Biochemist: The target is the large polyvalent protein associated domain-containing protein, or possibly one domain of it: MFKIKEITLTRLEGRVGSDCFEPVTVTTFDEAKHILRNWGLTAPEFGYDKVRVEITFEDGFVYMDRYDLKRNDDGDLRKHIWEVCLINSGQLKPEYLTDEEYEDYLKNIRCKDWRRFLDRYEI

The starting nanobody, numbered sequentially along its chain, is: QVQLQESGGGLVQAGGSLRLSCAASGSITSDYTWGWYRQAPGKQREFVAISHGDFAAYAGSVKGRFTISRDNAKNTVYLQMNSLEPEDTAVYYCNVVDLNKAYWGQGTQVTVSA

Structural biologist: Every structure and outcome here comes from a prediction, and none from an experiment.

Biochemist: What happens with I50Q in the nanobody's CDR2 and N100W in CDR3?

Structural biologist: The mutant is predicted to bind more weakly. In the starting design, I50 lies against the target's helical I35 and N38, and N100 hydrogen-bonds to target R37. The mutant cannot be placed reliably. Making a greasy contact polar could hurt, as could replacing a small hydrogen-bonding amide with a bulky ring.

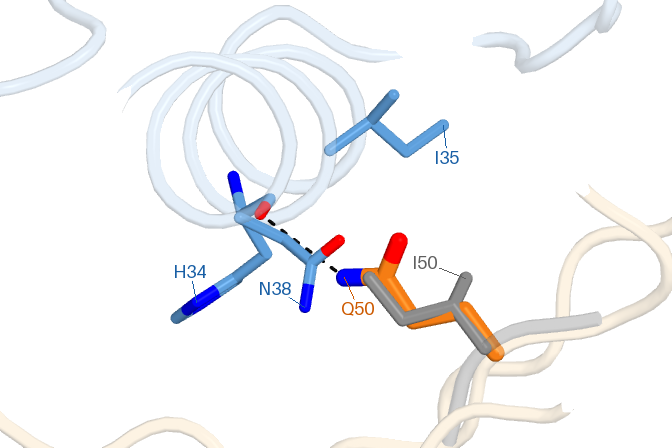
I50Q beside target H34, I35 and N38, with the old side chain gray, the new one orange and target residues blue. Only one of the repeated predictions is pictured each time, with dashes for its possible hydrogen bonds; some don't hold up in repeat predictions, and the text doesn't count them.

Biochemist: And K101V, in CDR3?

Structural biologist: Predicted binding is essentially unchanged, so the starting design remains the incumbent. The lysine only grazes target L41, and valine makes no consistent contact.

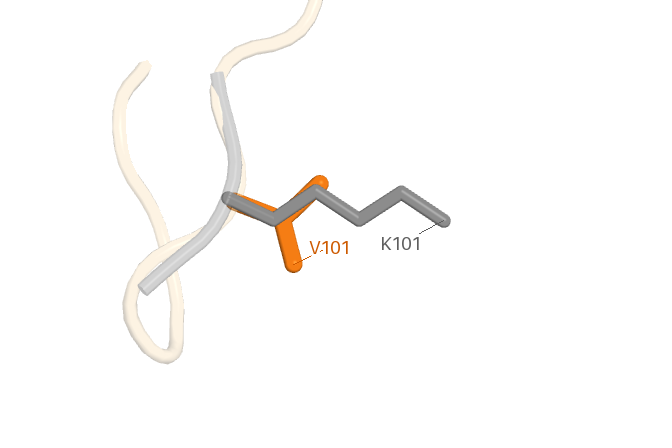
K101V, with no target residue near enough to draw.

Biochemist: Next door, what about A102L?

Structural biologist: That is computed to be favorable, and it becomes the incumbent. Alanine touches target L41, while leucine reaches both L41 and T42, probably burying more nonpolar surface on that helix. Elsewhere, the nanobody's I50 gains contact with target H34, and its V97 loses contact with target N38.

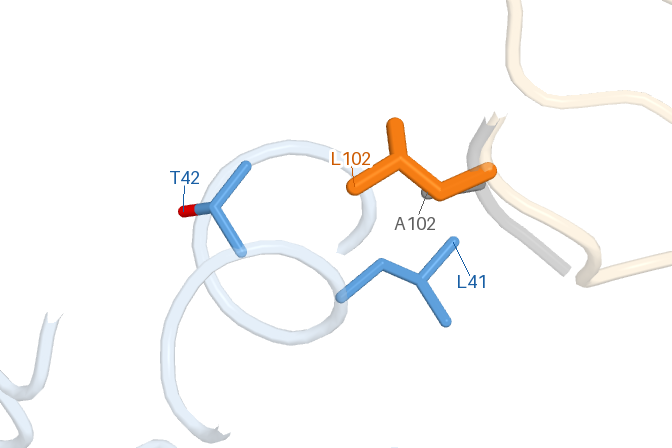
A102L with target L41 and T42.

Biochemist: Suppose Y58P in CDR2 comes with L102D.

Structural biologist: The mutant is far less likely to bind, by the model, and has no dependable pose. Y58 only brushes target P23 and V24, but proline could distort the nanobody's backbone. Aspartate puts a charge where leucine covers target L41 and T42. This pair alone cannot separate those effects.

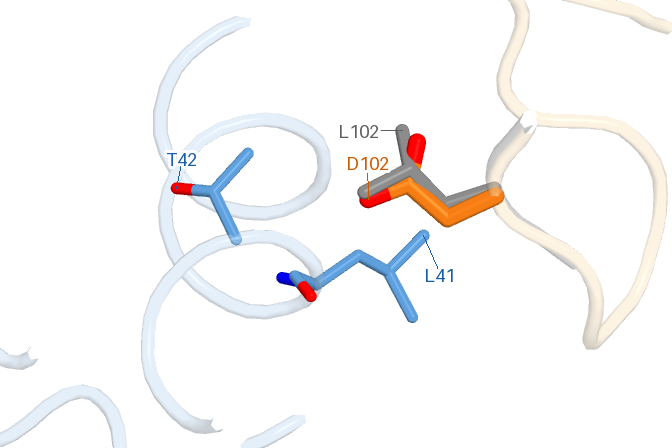
L102D with target L41 and T42, the mutant overlaid on the incumbent's pose.

Biochemist: How do I50L and D54N, both in CDR2, fare?

Structural biologist: Together they are predicted to improve binding, and both carry forward. Leucine meets the same target residues as isoleucine, H34, I35 and N38, and position 54 has no persistent contact before or after. The contacts don't explain the gain. Leucine may fit better, or removing a negative charge may suit this acidic target.

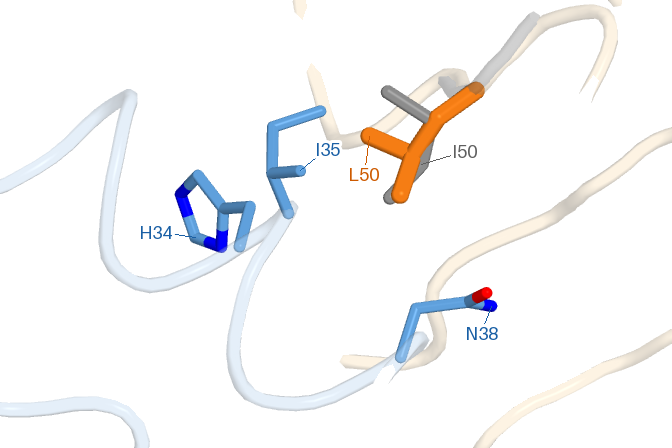
I50L with target H34, I35 and N38.

Biochemist: What about two tyrosines, L50Y and F55Y?

Structural biologist: They are computed to be strongly unfavorable, and no reliable complex emerges. In the incumbent, L50 sits against the target helix, while F55 covers target V26, E31, H34 and I35. A ring at 50 may crowd the helix, or the hydroxyl at 55 may be buried without a partner.

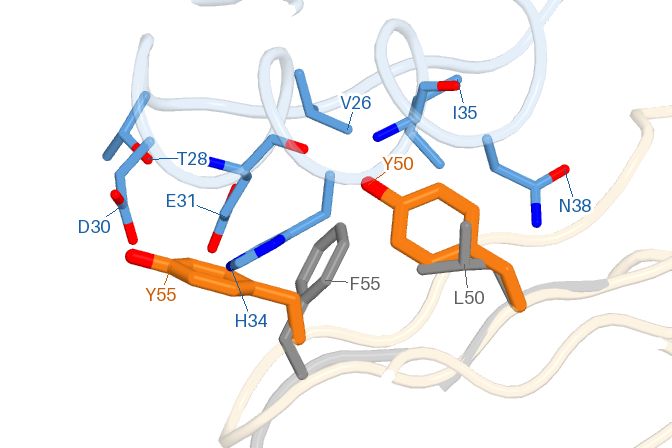
L50Y and F55Y overlaid on the incumbent's pose, near target V26, E31, H34, I35 and N38.

Biochemist: Then Y32A in CDR1, with A57N in CDR2?

Structural biologist: That mutant is predicted to bind much more weakly, with its placement uncertain. Y32 has no regular target contact, though it might support its own loop. A57 just reaches target V24 and I35, a nonpolar spot that may not accept a larger, polar amide.

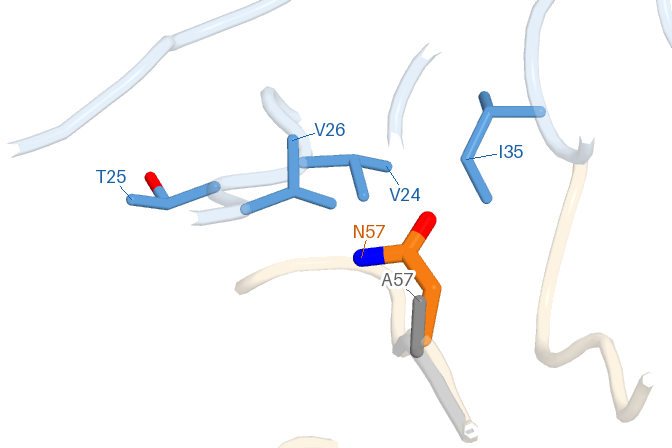
A57N overlaid on the incumbent's pose, with target V24, T25, V26 and I35.

Biochemist: What do H52L in CDR2 and N100F do?

Structural biologist: They are predicted to impair binding severely. The incumbent's H52 rests against target H34, and its N100 hydrogen-bonds to target R37. The mutant has no trustworthy pose, but phenylalanine's side chain cannot make that bond. Both aromatics tried at 100 come with a second mutation, so the case for asparagine is only suggestive.

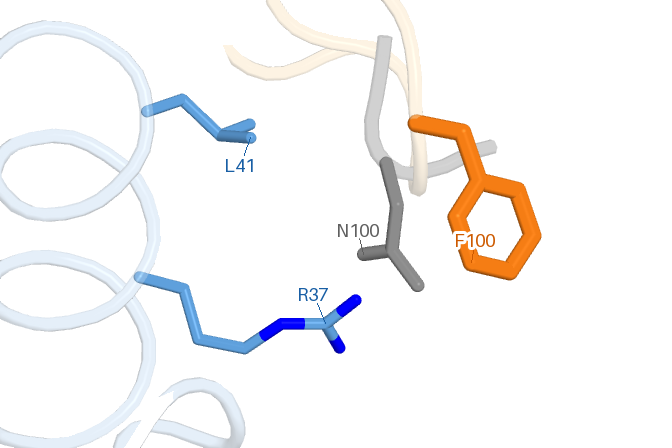
N100F with target R37 and L41.

Biochemist: And L102D by itself?

Structural biologist: By the model, binding becomes far less likely, again without a settled pose. Leucine's contact with target L41 and T42 gives way to a carboxylate that is probably costly to bury and may be repelled by target E45. This mutation could account for the earlier result with Y58P, leaving proline's own effect unknown.

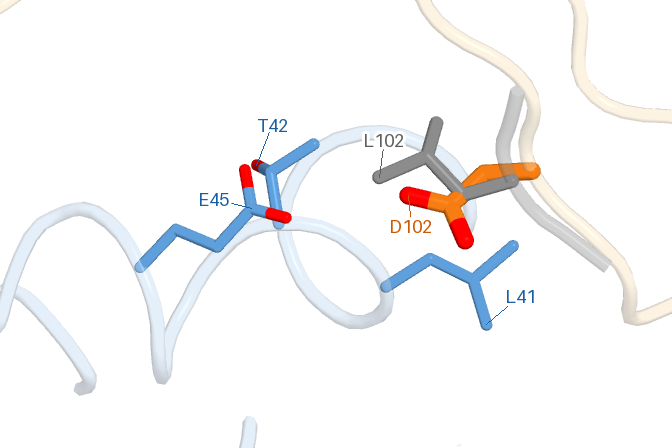
L102D with target L41, T42 and E45.

Biochemist: How about F55L, with V97K in CDR3?

Structural biologist: The pair is computed to be very unfavorable, and the complex cannot be modelled with confidence. Leucine may cover less of the patch around target V26 than the ring does. Lysine brings a long, charged chain where valine nestles against target N38 and L41. Either could be responsible.

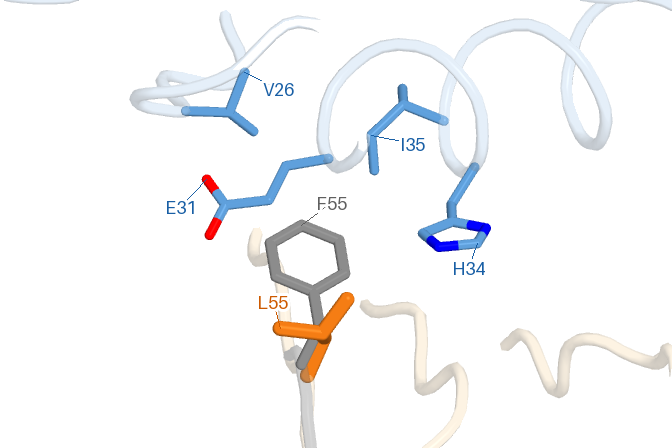
F55L overlaid on the incumbent's pose, with target V26, E31, H34 and I35.

Biochemist: What comes of T33D in CDR1 and A59T in CDR2?

Structural biologist: This mutant is predicted to bind more tightly and takes over as incumbent. T33 hardly reaches target H34, whereas D33 lies against it and forms a hydrogen bond. A59 skims target E22, P23 and V24, whereas T59 hydrogen-bonds to the E22 backbone. The nanobody's Y37 and F47 also gain packing against target T42 and I35 respectively, while its F55 loses H34. Two marginal positions now have polar partners, which plausibly explains the gain, though their shares are unknown.

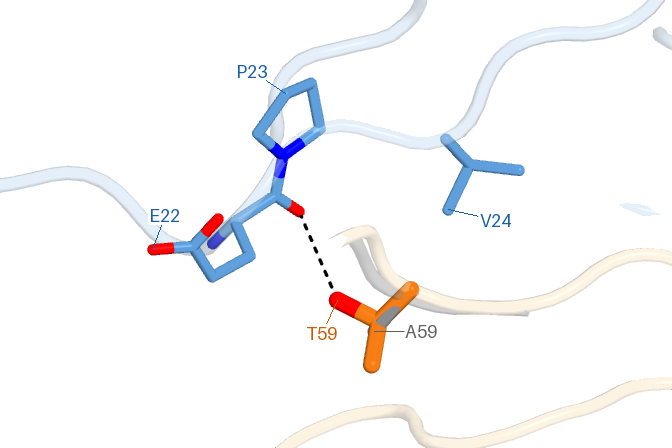
A59T with target E22, P23 and V24.

Biochemist: And L50T with Y58W?

Structural biologist: Much weaker binding is predicted. Of leucine's three target partners, the shorter threonine keeps only I35, and tryptophan merely grazes target V24. The nanobody's T59 still touches target E22 but loses its hydrogen bond, and V97 leaves target N38, although F55 regains target H34. Underfilling position 50 is a plausible cause, but tryptophan could also disturb neighboring T59.

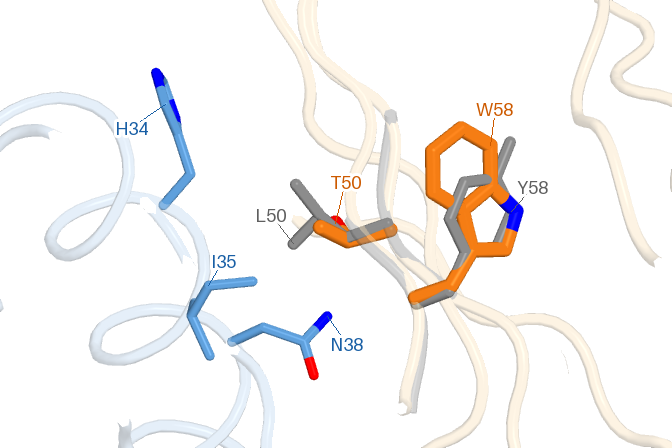
L50T and Y58W, with target H34, I35 and N38.

Biochemist: Does K101S change anything?

Structural biologist: The mutation is computed to be about neutral and isn't kept. Serine, like lysine, scarcely meets target L41, and a backbone hydrogen bond from the nanobody's L99 to target R37 brings no evident benefit. As with valine, this side chain seems to matter little.

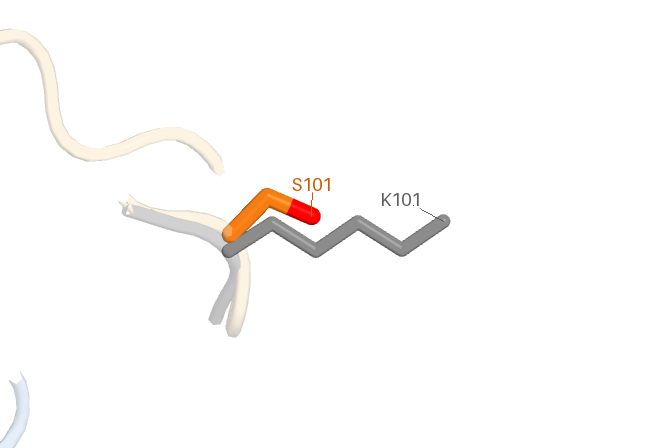
K101S, with no target residue within drawing range.

Biochemist: What about A57F?

Structural biologist: It is predicted to impair binding greatly. Alanine lightly touches target V24, V26 and I35, while phenylalanine presses against V26, E31 and I35. But the nanobody's F55 loses target V26, and its D33 loses both packing and hydrogen bonding with target H34. The ring seems to displace useful neighbors, so contacts gained at one position can cost more elsewhere.

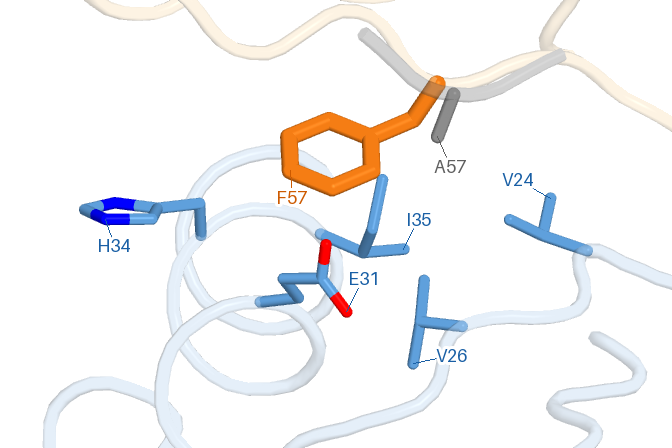
A57F with target V24, V26, E31, H34 and I35.

Biochemist: And F55G with Y58R?

Structural biologist: The model rates this mutant less likely to bind. Glycine gives up the ring's contacts with target V26 and E31, and arginine only brushes target V24. The nanobody's T59 loses its hydrogen bond, while Y37 and F47 lose their recently gained packing. The missing ring may matter, but so may the change beside T59.

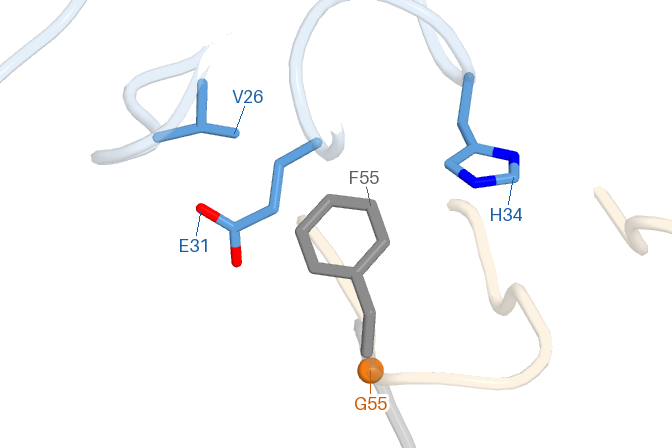
F55G with target V26, E31 and H34.

Biochemist: What does N95A do, at the start of CDR3?

Structural biologist: It is predicted to weaken binding. N95 hydrogen-bonds to target N38, and alanine makes no lasting contact. With no other mutation involved, this is good reason to infer that the amide pairing contributes.

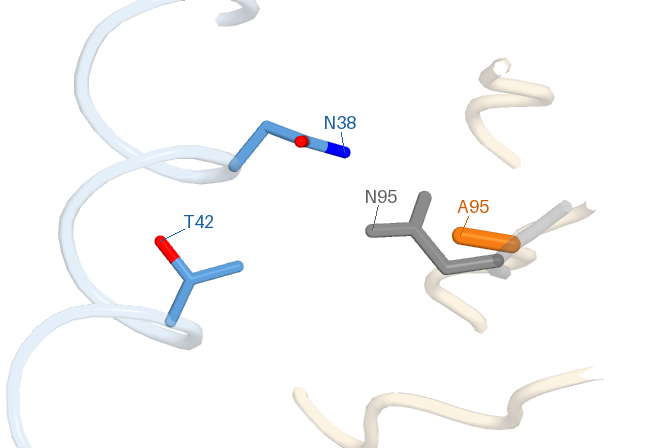
N95A with target N38 and T42.

Biochemist: And L50M with N95S?

Structural biologist: That combination is computed to be unfavorable, so the incumbent stays. Methionine retains leucine's contacts with target H34, I35 and N38, but serine loses the bond to N38, apparently being too short. The nanobody's D33 and V97 also lose packing against target H34 and N38 respectively. The result resembles N95A, so methionine need not be the cause.

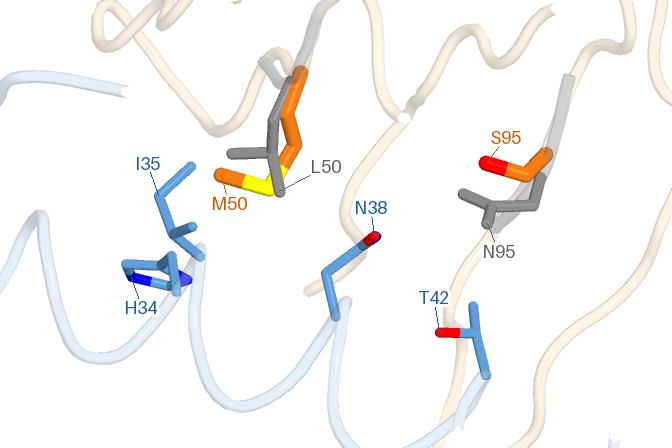
L50M and N95S with target H34, I35, N38 and T42.

Biochemist: Which design is best overall?

Structural biologist: The one carrying T33D, I50L, D54N, A59T and A102L. It has a confidently modelled interface and is predicted to bind far more tightly than the start: QVQLQESGGGLVQAGGSLRLSCAASGSITSDYDWGWYRQAPGKQREFVALSHGNFAAYTGSVKGRFTISRDNAKNTVYLQMNSLEPEDTAVYYCNVVDLNKLYWGQGTQVTVSA

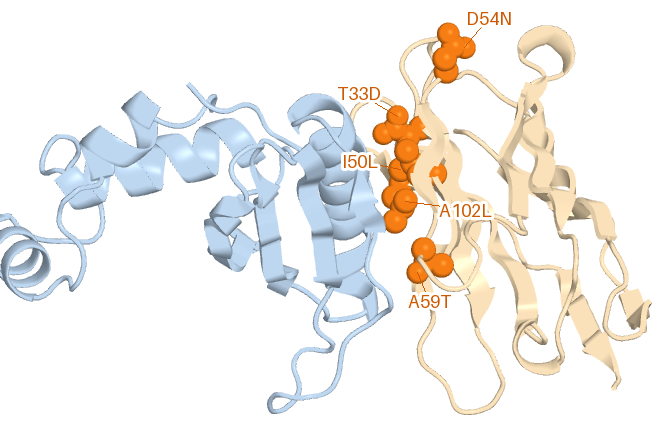
The final complex, with the target pale blue, the nanobody pale orange and side chains that differ from the start shown as orange spheres.

Biochemist: So what does this target want from a binder?

Structural biologist: The predictions favor well-sized nonpolar side chains along the target's helical face: leucine at nanobody position 102 against L41 and T42, probably leucine at 50 against H34, I35 and N38, and the original F55 and V97. They also favor polar partners: N95 for target N38, and, less certainly, D33 for H34, T59 for the E22 backbone and N100 for R37.

The nanobody's framework supplies much of the remaining modelled interface, though it is never varied. Its Y37, F47 and W104 cover target W39, T42 and F46 between them, Q44 meets target Y48, and G60 pairs backbones with target P23.

Position 101 looks tolerant. The predictions argue against aspartate at 102, bulk at 57 and shortening N95. From paired mutations only, they also discourage polar or aromatic residues at 50, replacing F55 and putting rings at 100.